Client: The target is a protein-tyrosine-phosphatase from bacteria, and the sequence given may be one domain of it.

Target sequence: MQDKIKVLFICHGNICRSPMSEYLLKDLVEKQNLTSHFEIASAATSSEEIWNGTGNPIYPPAQAELRKHGIGKTAYTNFSKKRARQVTKEDYGYYDYLLCADANNIKNTIRITGPDVDGKIKLLLDFATDPKRKGKSISDPWYSGRFDETYRDVVSGCEGLLAYLKETGQI

Starting minibinder, 82 residues: MFEELFKKTKELVEKSKNMTDKEVKEEQYEILKEIYKAGGKEFKPSKEEVLNTPHNKEYALHILEFILEEAYEEYLEKKLKQ

The structures and binding effects discussed here are plausible, but all of them are computed and none is measured. The first variant carries I67H, in helix 4 of the binder. What does the edit do?

Consultant: Predicted affinity increases. In the parent sequence, I67 only grazes the target's W51 and N56. H67 packs against the target's T54 and forms a hydrogen bond to its N56. A likely reason is polarity, since histidine's side chain can hydrogen-bond and isoleucine's cannot. I67H joins the parent sequence.

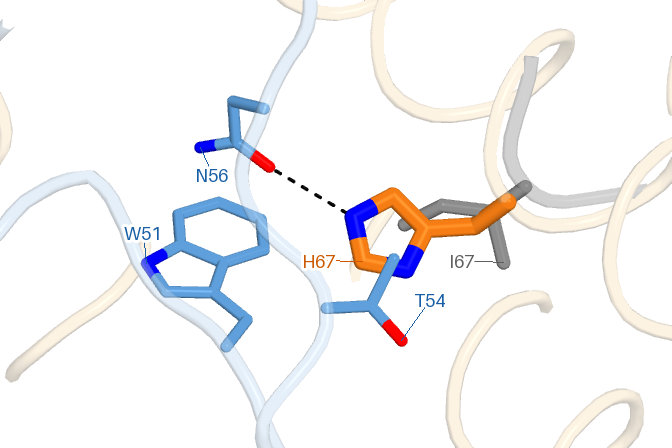
Close-up of I67H, with the old side chain in gray, the new one in orange and the target's W51, T54 and N56 in blue. Each close-up shows one of several predicted models, with close polar atoms joined by dashes; the text follows the consensus of the predictions, so the two can differ.

Client: The next variant has two edits, K25A in helix 2 and H62Y in helix 4. How does the pair fare?

Consultant: Together they decrease predicted affinity, and the edited positions don't show why. Residue 25 has no steady contact with the target before or after. Y62 keeps everything H62 does: packing on the target's P57 and P60, and a hydrogen bond to its Q63. Elsewhere, the binder's V50, P54 and F66 lose their contacts with the target's W51, W142 and K81 respectively, which may contribute. Neither edit can be blamed alone, and the parent sequence stays as it was.

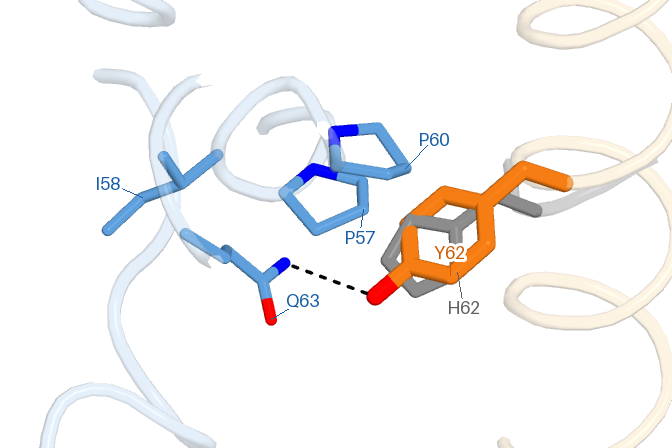
Close-up of H62Y beside the target's P57, I58, P60 and Q63.

Client: What about Q28I in helix 2 combined with F43Y in the loop that follows it?

Consultant: Predicted affinity decreases sharply. The computation no longer settles on a dependable arrangement of the two chains, so the contacts of I28 and Y43 can't be read. In the parent sequence, F43 packs on the target's W51, while Q28 merely brushes the same residue. Tyrosine's added hydroxyl may suit that aromatic contact less well, but nothing here separates the two edits. Neither is kept.

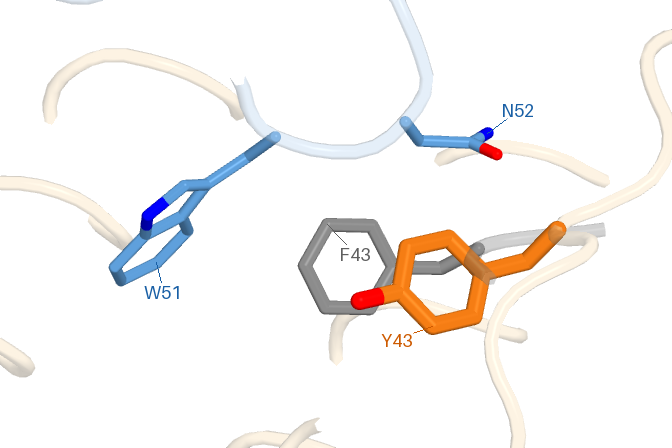
Close-up of F43Y, with the target's W51 and N52.

Client: H62Y comes back in the next variant, this time with P54K, in the loop before helix 4. Does the new partner matter?

Consultant: It seems to, because this time predicted affinity increases. K54 still packs on the target's W142, as P54 does, and adds a hydrogen bond to Y143. Lysine's longer, polar side chain can make such a bond where proline's cannot, which may be part of the gain. Y62 again repeats the contacts of H62. Elsewhere, the binder's I63 gains packing on P57, while F66 and E73 lose their contacts with K81. The credit belongs to the pair, and both edits enter the parent sequence.

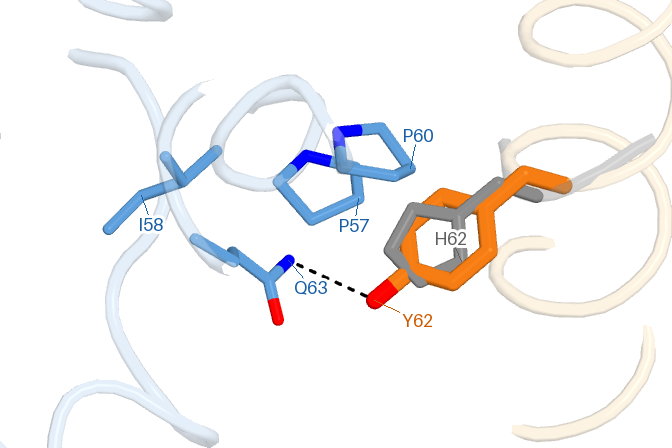
Close-up of H62Y, with the target's P57, I58, P60 and Q63.

Client: Now two neighbors in the loop after helix 2 change together, E42P and F43Y. What happens?

Consultant: The variant's predicted affinity decreases. P42 keeps the hydrogen bond that E42's backbone makes to the target's N52. Y43, however, has no steady contact, whereas F43 packs on W51. Next door, K44 loses its own backbone hydrogen bond to N52, although K41 starts packing on that residue. The lost aromatic contact with W51 is a reasonable suspect, but with two edits it remains a suspect. The parent sequence is unchanged.

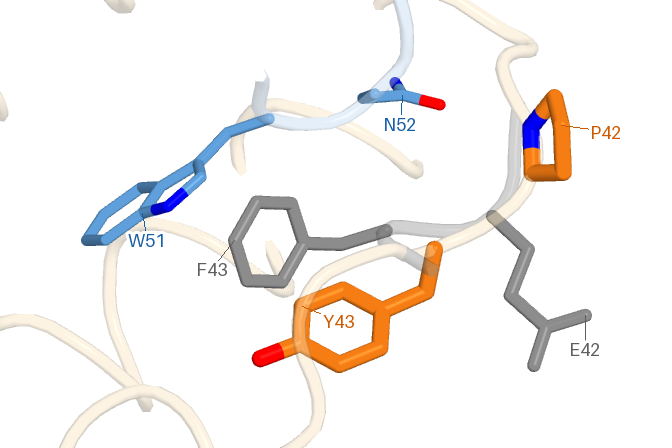
Close-up of E42P and F43Y, with the target's W51 and N52.

Client: Two residues further along that loop, P45M is tried alone. Better or worse?

Consultant: Neither, as predicted affinity stays about level. P45 packs on the target's W51, and so does M45. Both side chains are nonpolar, which probably explains why the swap is tolerated. The binder's I63 loses its packing on P57, with no visible penalty. The edit is not carried forward.

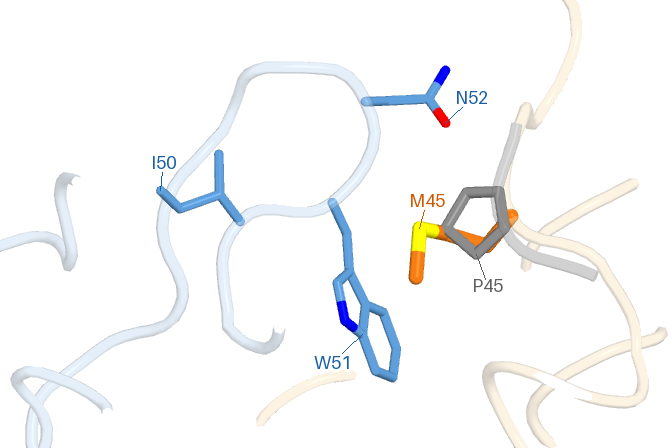
Close-up of P45M, with the target's I50, W51 and N52.

Client: Suppose P45M is joined by S46T, the next residue in the loop.

Consultant: There is again no real change in predicted affinity. M45 packs on W51 just as P45 does, and residue 46 has no steady contact with the target as serine or as threonine. With one contact preserved and the other position idle, a flat result is unsurprising. The parent sequence stands.

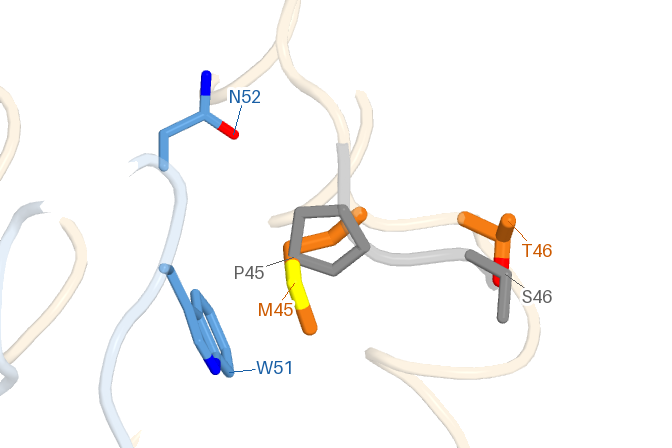
Close-up of P45M and S46T, with the target's W51 and N52.

Client: And S46T by itself?

Consultant: Predicted affinity holds steady here too. Neither S46 nor T46 touches the target steadily, and the two side chains are similar, small and polar. This position looks like a bystander, at least for this exchange. The parent sequence keeps S46.

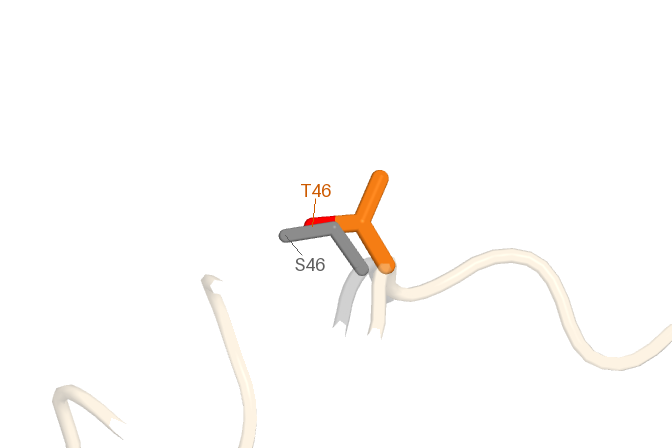
Close-up of S46T, where no target residue is close enough to be drawn.

Client: Back to helix 4, where Y59L is the only edit. How does it do?

Consultant: It decreases predicted affinity. The binder's Y59 packs on the target's I15, Y59 and P60, and its side chain hydrogen-bonds to the backbone of P57. L59 packs on the target's Y59 and W142 instead, and the hydrogen bond is gone. Leucine has no hydroxyl and no aromatic ring, so it probably can't replace what tyrosine offers. I63 also loses its packing on P57. The edit is dropped.

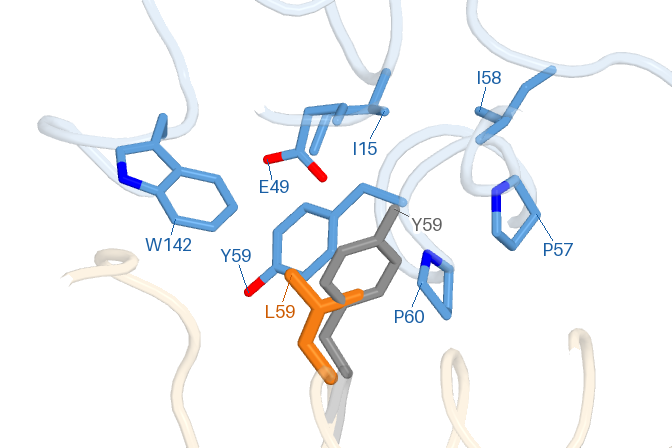
Close-up of Y59L, with the target's I15, E49, P57, I58, Y59, P60 and W142.

Client: The same position becomes histidine in a variant that pairs Y59H with Y36D, in helix 2. What is the result?

Consultant: Another decrease in predicted affinity. D36 exchanges Y36's packing on the target's N52 for a hydrogen bond to it. H59 packs on the target's Y59 and W142, but gives up I15, P60 and the bond to P57's backbone. The binder's E70 and E73 both gain salt bridges with K81, which evidently don't make up the difference. K44, H55 and I63 each lose a contact as well. Both edits replace a large aromatic side chain with a smaller one, a plausible cost, though their shares can't be divided. The parent sequence remains.

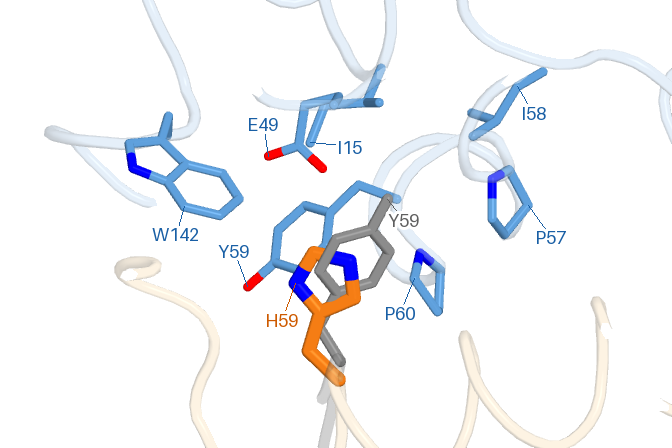
Close-up of Y59H, with the target's I15, E49, P57, I58, Y59, P60 and W142.

Client: Next come two loop edits, F43N after helix 2 and H55Y before helix 4. Where does predicted affinity go?

Consultant: Down, and by a large margin. N43 has no steady contact, so F43's packing on the target's W51 disappears. Y55 keeps H55's hydrogen bond to E49 and its packing on E49 and W142, and it adds the target's Y59, but it too lets go of W51. Small, polar asparagine is probably a poor stand-in for an aromatic ring against tryptophan. How much H55Y contributes is unknown, and the parent sequence is unchanged.

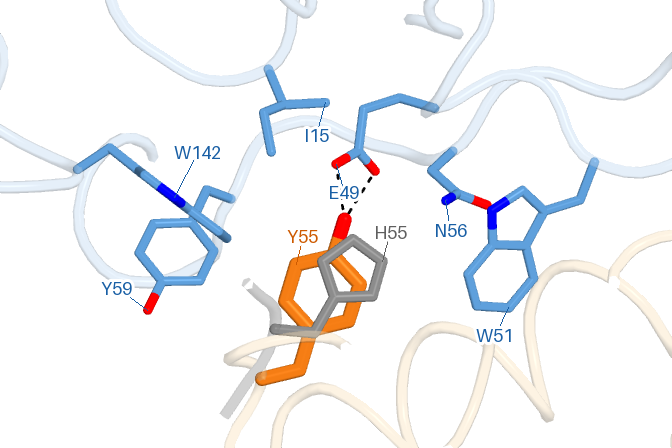
Close-up of H55Y, with the target's I15, E49, W51, N56, Y59 and W142.

Client: Y59H returns with a different partner, K54E. Does that change the picture?

Consultant: No, predicted affinity still decreases. E54 packs on the target's W142 and hydrogen-bonds to it, but K54's bond to Y143 is lost. H59 again leaves I15, P60 and the backbone of P57 for the target's Y59 and W142. Histidine is smaller than tyrosine and may fill this site less well, although K54E could share the blame. Neither edit is kept.

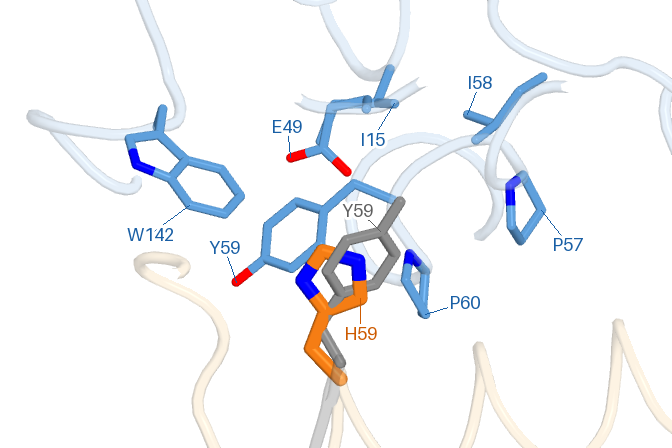
Close-up of Y59H, with the target's I15, E49, P57, I58, Y59, P60 and W142.

Client: H55M now tests position 55 without a partner. What does methionine do there?

Consultant: Predicted affinity decreases. H55 hydrogen-bonds to the target's E49 and packs on E49, W51 and W142, while M55 holds on to W51 alone. Methionine is nonpolar, so it is a weak candidate to replace a bond to a charged glutamate. The binder's Y59 shifts too, gaining W142 but losing I15 and its bond to P57's backbone. The parent sequence keeps H55.

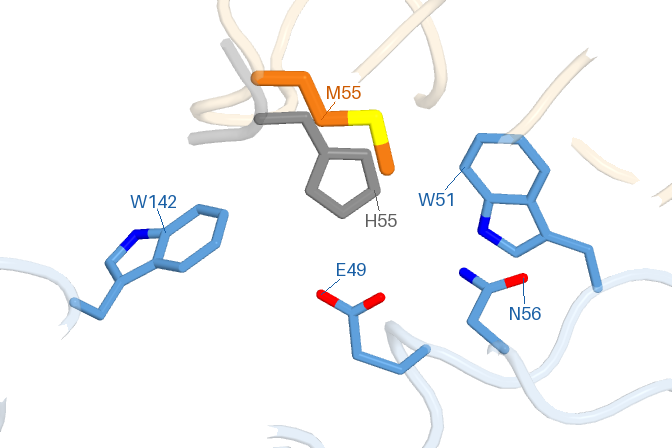
Close-up of H55M, with the target's E49, W51, N56 and W142.

Client: K25A also gets a variant of its own. What does it show?

Consultant: Hardly any movement in predicted affinity. Lysine and alanine alike have no steady contact with the target at this point in helix 2, which fits a neutral result. A few contacts shift elsewhere: Y59 gains W142, K54 loses it, and H55 stops packing on E49. The edit is not adopted.

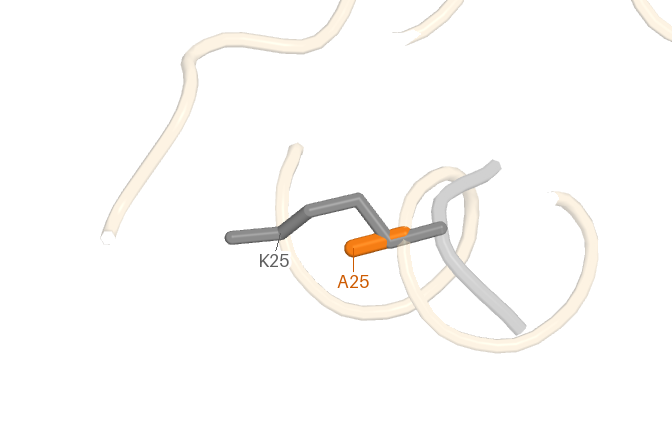
Close-up of K25A, where no target residue is close enough to be drawn.

Client: Y36H, in helix 2, is next. Can histidine serve there?

Consultant: Not as well, because predicted affinity decreases. H36 still packs on the target's N52 and even adds a hydrogen bond to it, so the local contacts alone would not suggest a loss. Histidine's smaller ring may simply cover less surface than tyrosine's. H55 also stops packing on E49, while Y59 gains packing on P57. Y36 stays in the parent sequence.

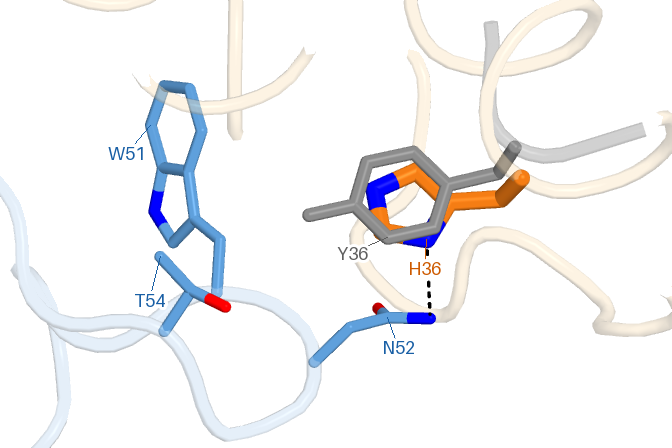
Close-up of Y36H, with the target's W51, N52 and T54.

Client: What if K25A is combined with E70M, in helix 4?

Consultant: Predicted affinity increases. A25 still touches nothing steadily. E70 forms a salt bridge with the target's R83, and M70 gives that up to pack on T54. Methionine's larger nonpolar surface may favor that packing, but the contacts don't settle why it outweighs a lost salt bridge. Since K25A alone is neutral in this same parent sequence, the gain probably comes from E70M. Both edits are carried forward.

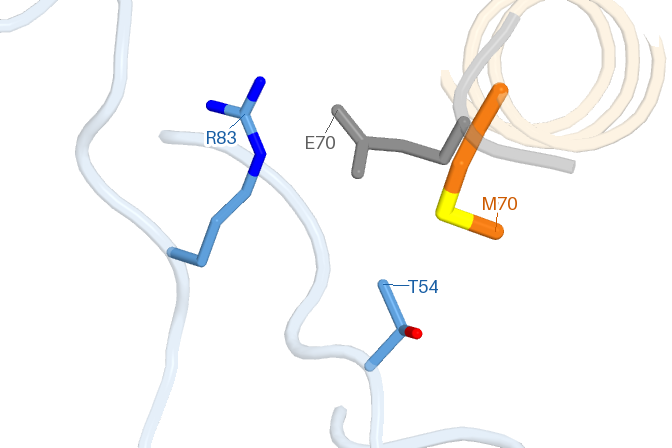
Close-up of E70M, with the target's T54 and R83.

Client: And E42L, in the loop after helix 2, together with F66W in helix 4?

Consultant: That variant's predicted affinity decreases. L42 loses the backbone hydrogen bond to the target's N52. W66 keeps packing on P57 and R83, adds K81 and a side-chain bond to the backbone of S80, but leaves T54. The binder's E49 picks up new contacts with W51 and N52, while Y36 and K44 lose their packing on N52 and H67 loses W51. Tryptophan's extra bulk may disturb the fit, though the edits aren't separated. The parent sequence stands.

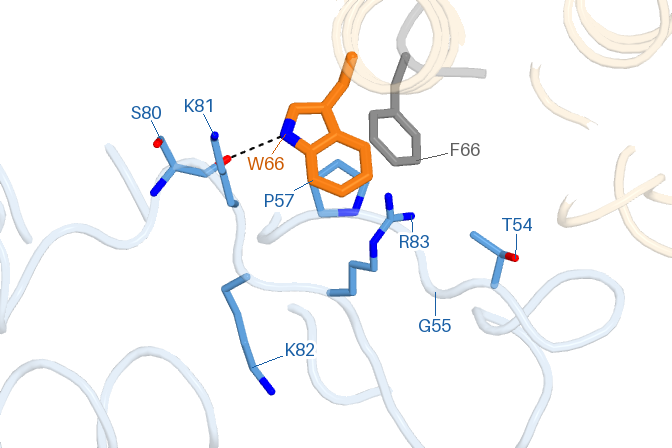
Close-up of F66W, with the target's T54, G55, P57, S80, K81, K82 and R83.

Client: Which design is best overall?

Consultant: It is the parent sequence as it now stands, with I67H, P54K, H62Y, K25A and E70M. Its predicted affinity is far higher than that of the starting design.

Final sequence: MFEELFKKTKELVEKSKNMTDKEVAEEQYEILKEIYKAGGKEFKPSKEEVLNTKHNKEYALYILEFHLEMAYEEYLEKKLKQ

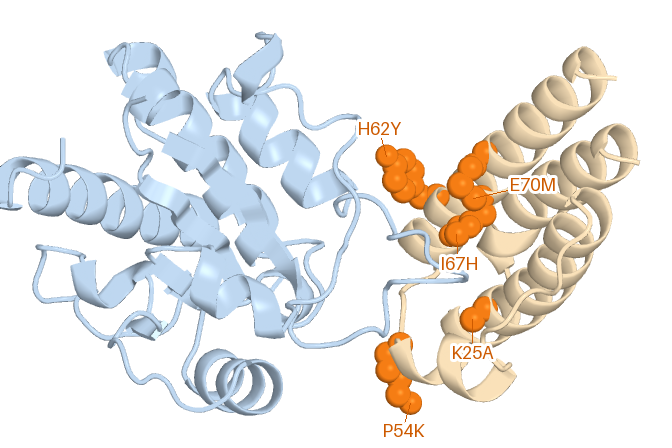
The whole final complex, with the target in pale blue, the binder in pale orange and the side chains that differ from the start as orange spheres.

Client: So what does this target want from a binder?

Consultant: The predictions favor aromatic and nonpolar packing around the target's W51, backed by well-placed polar contacts. In the loop after helix 2, F43 belongs against W51: tyrosine and asparagine both accompany losses there, though always with a partner edit. Position 45 needs only a nonpolar side chain, proline or methionine. The backbones of E42 and K44 hold N52, and Y36 packs on it better than histidine does.

Before helix 4, H55 should stay, since it links E49, W51 and W142. Methionine fails there alone, and tyrosine fails alongside F43N. In helix 4, Y59 wants both its ring and its hydroxyl, as leucine alone and histidine in two pairs do worse. H67 is favored for its bond to N56, and M70 probably for its packing on T54. Lysine at 54 and tyrosine at 62 gain together, so their separate worth is open. F66 is best left alone, with the caution that tryptophan was tried only alongside E42L.

Positions 25 and 46 look neutral to the changes tried. What to avoid is shrinking the aromatic residues that face the target, or counting on a new hydrogen bond or salt bridge to repay lost packing.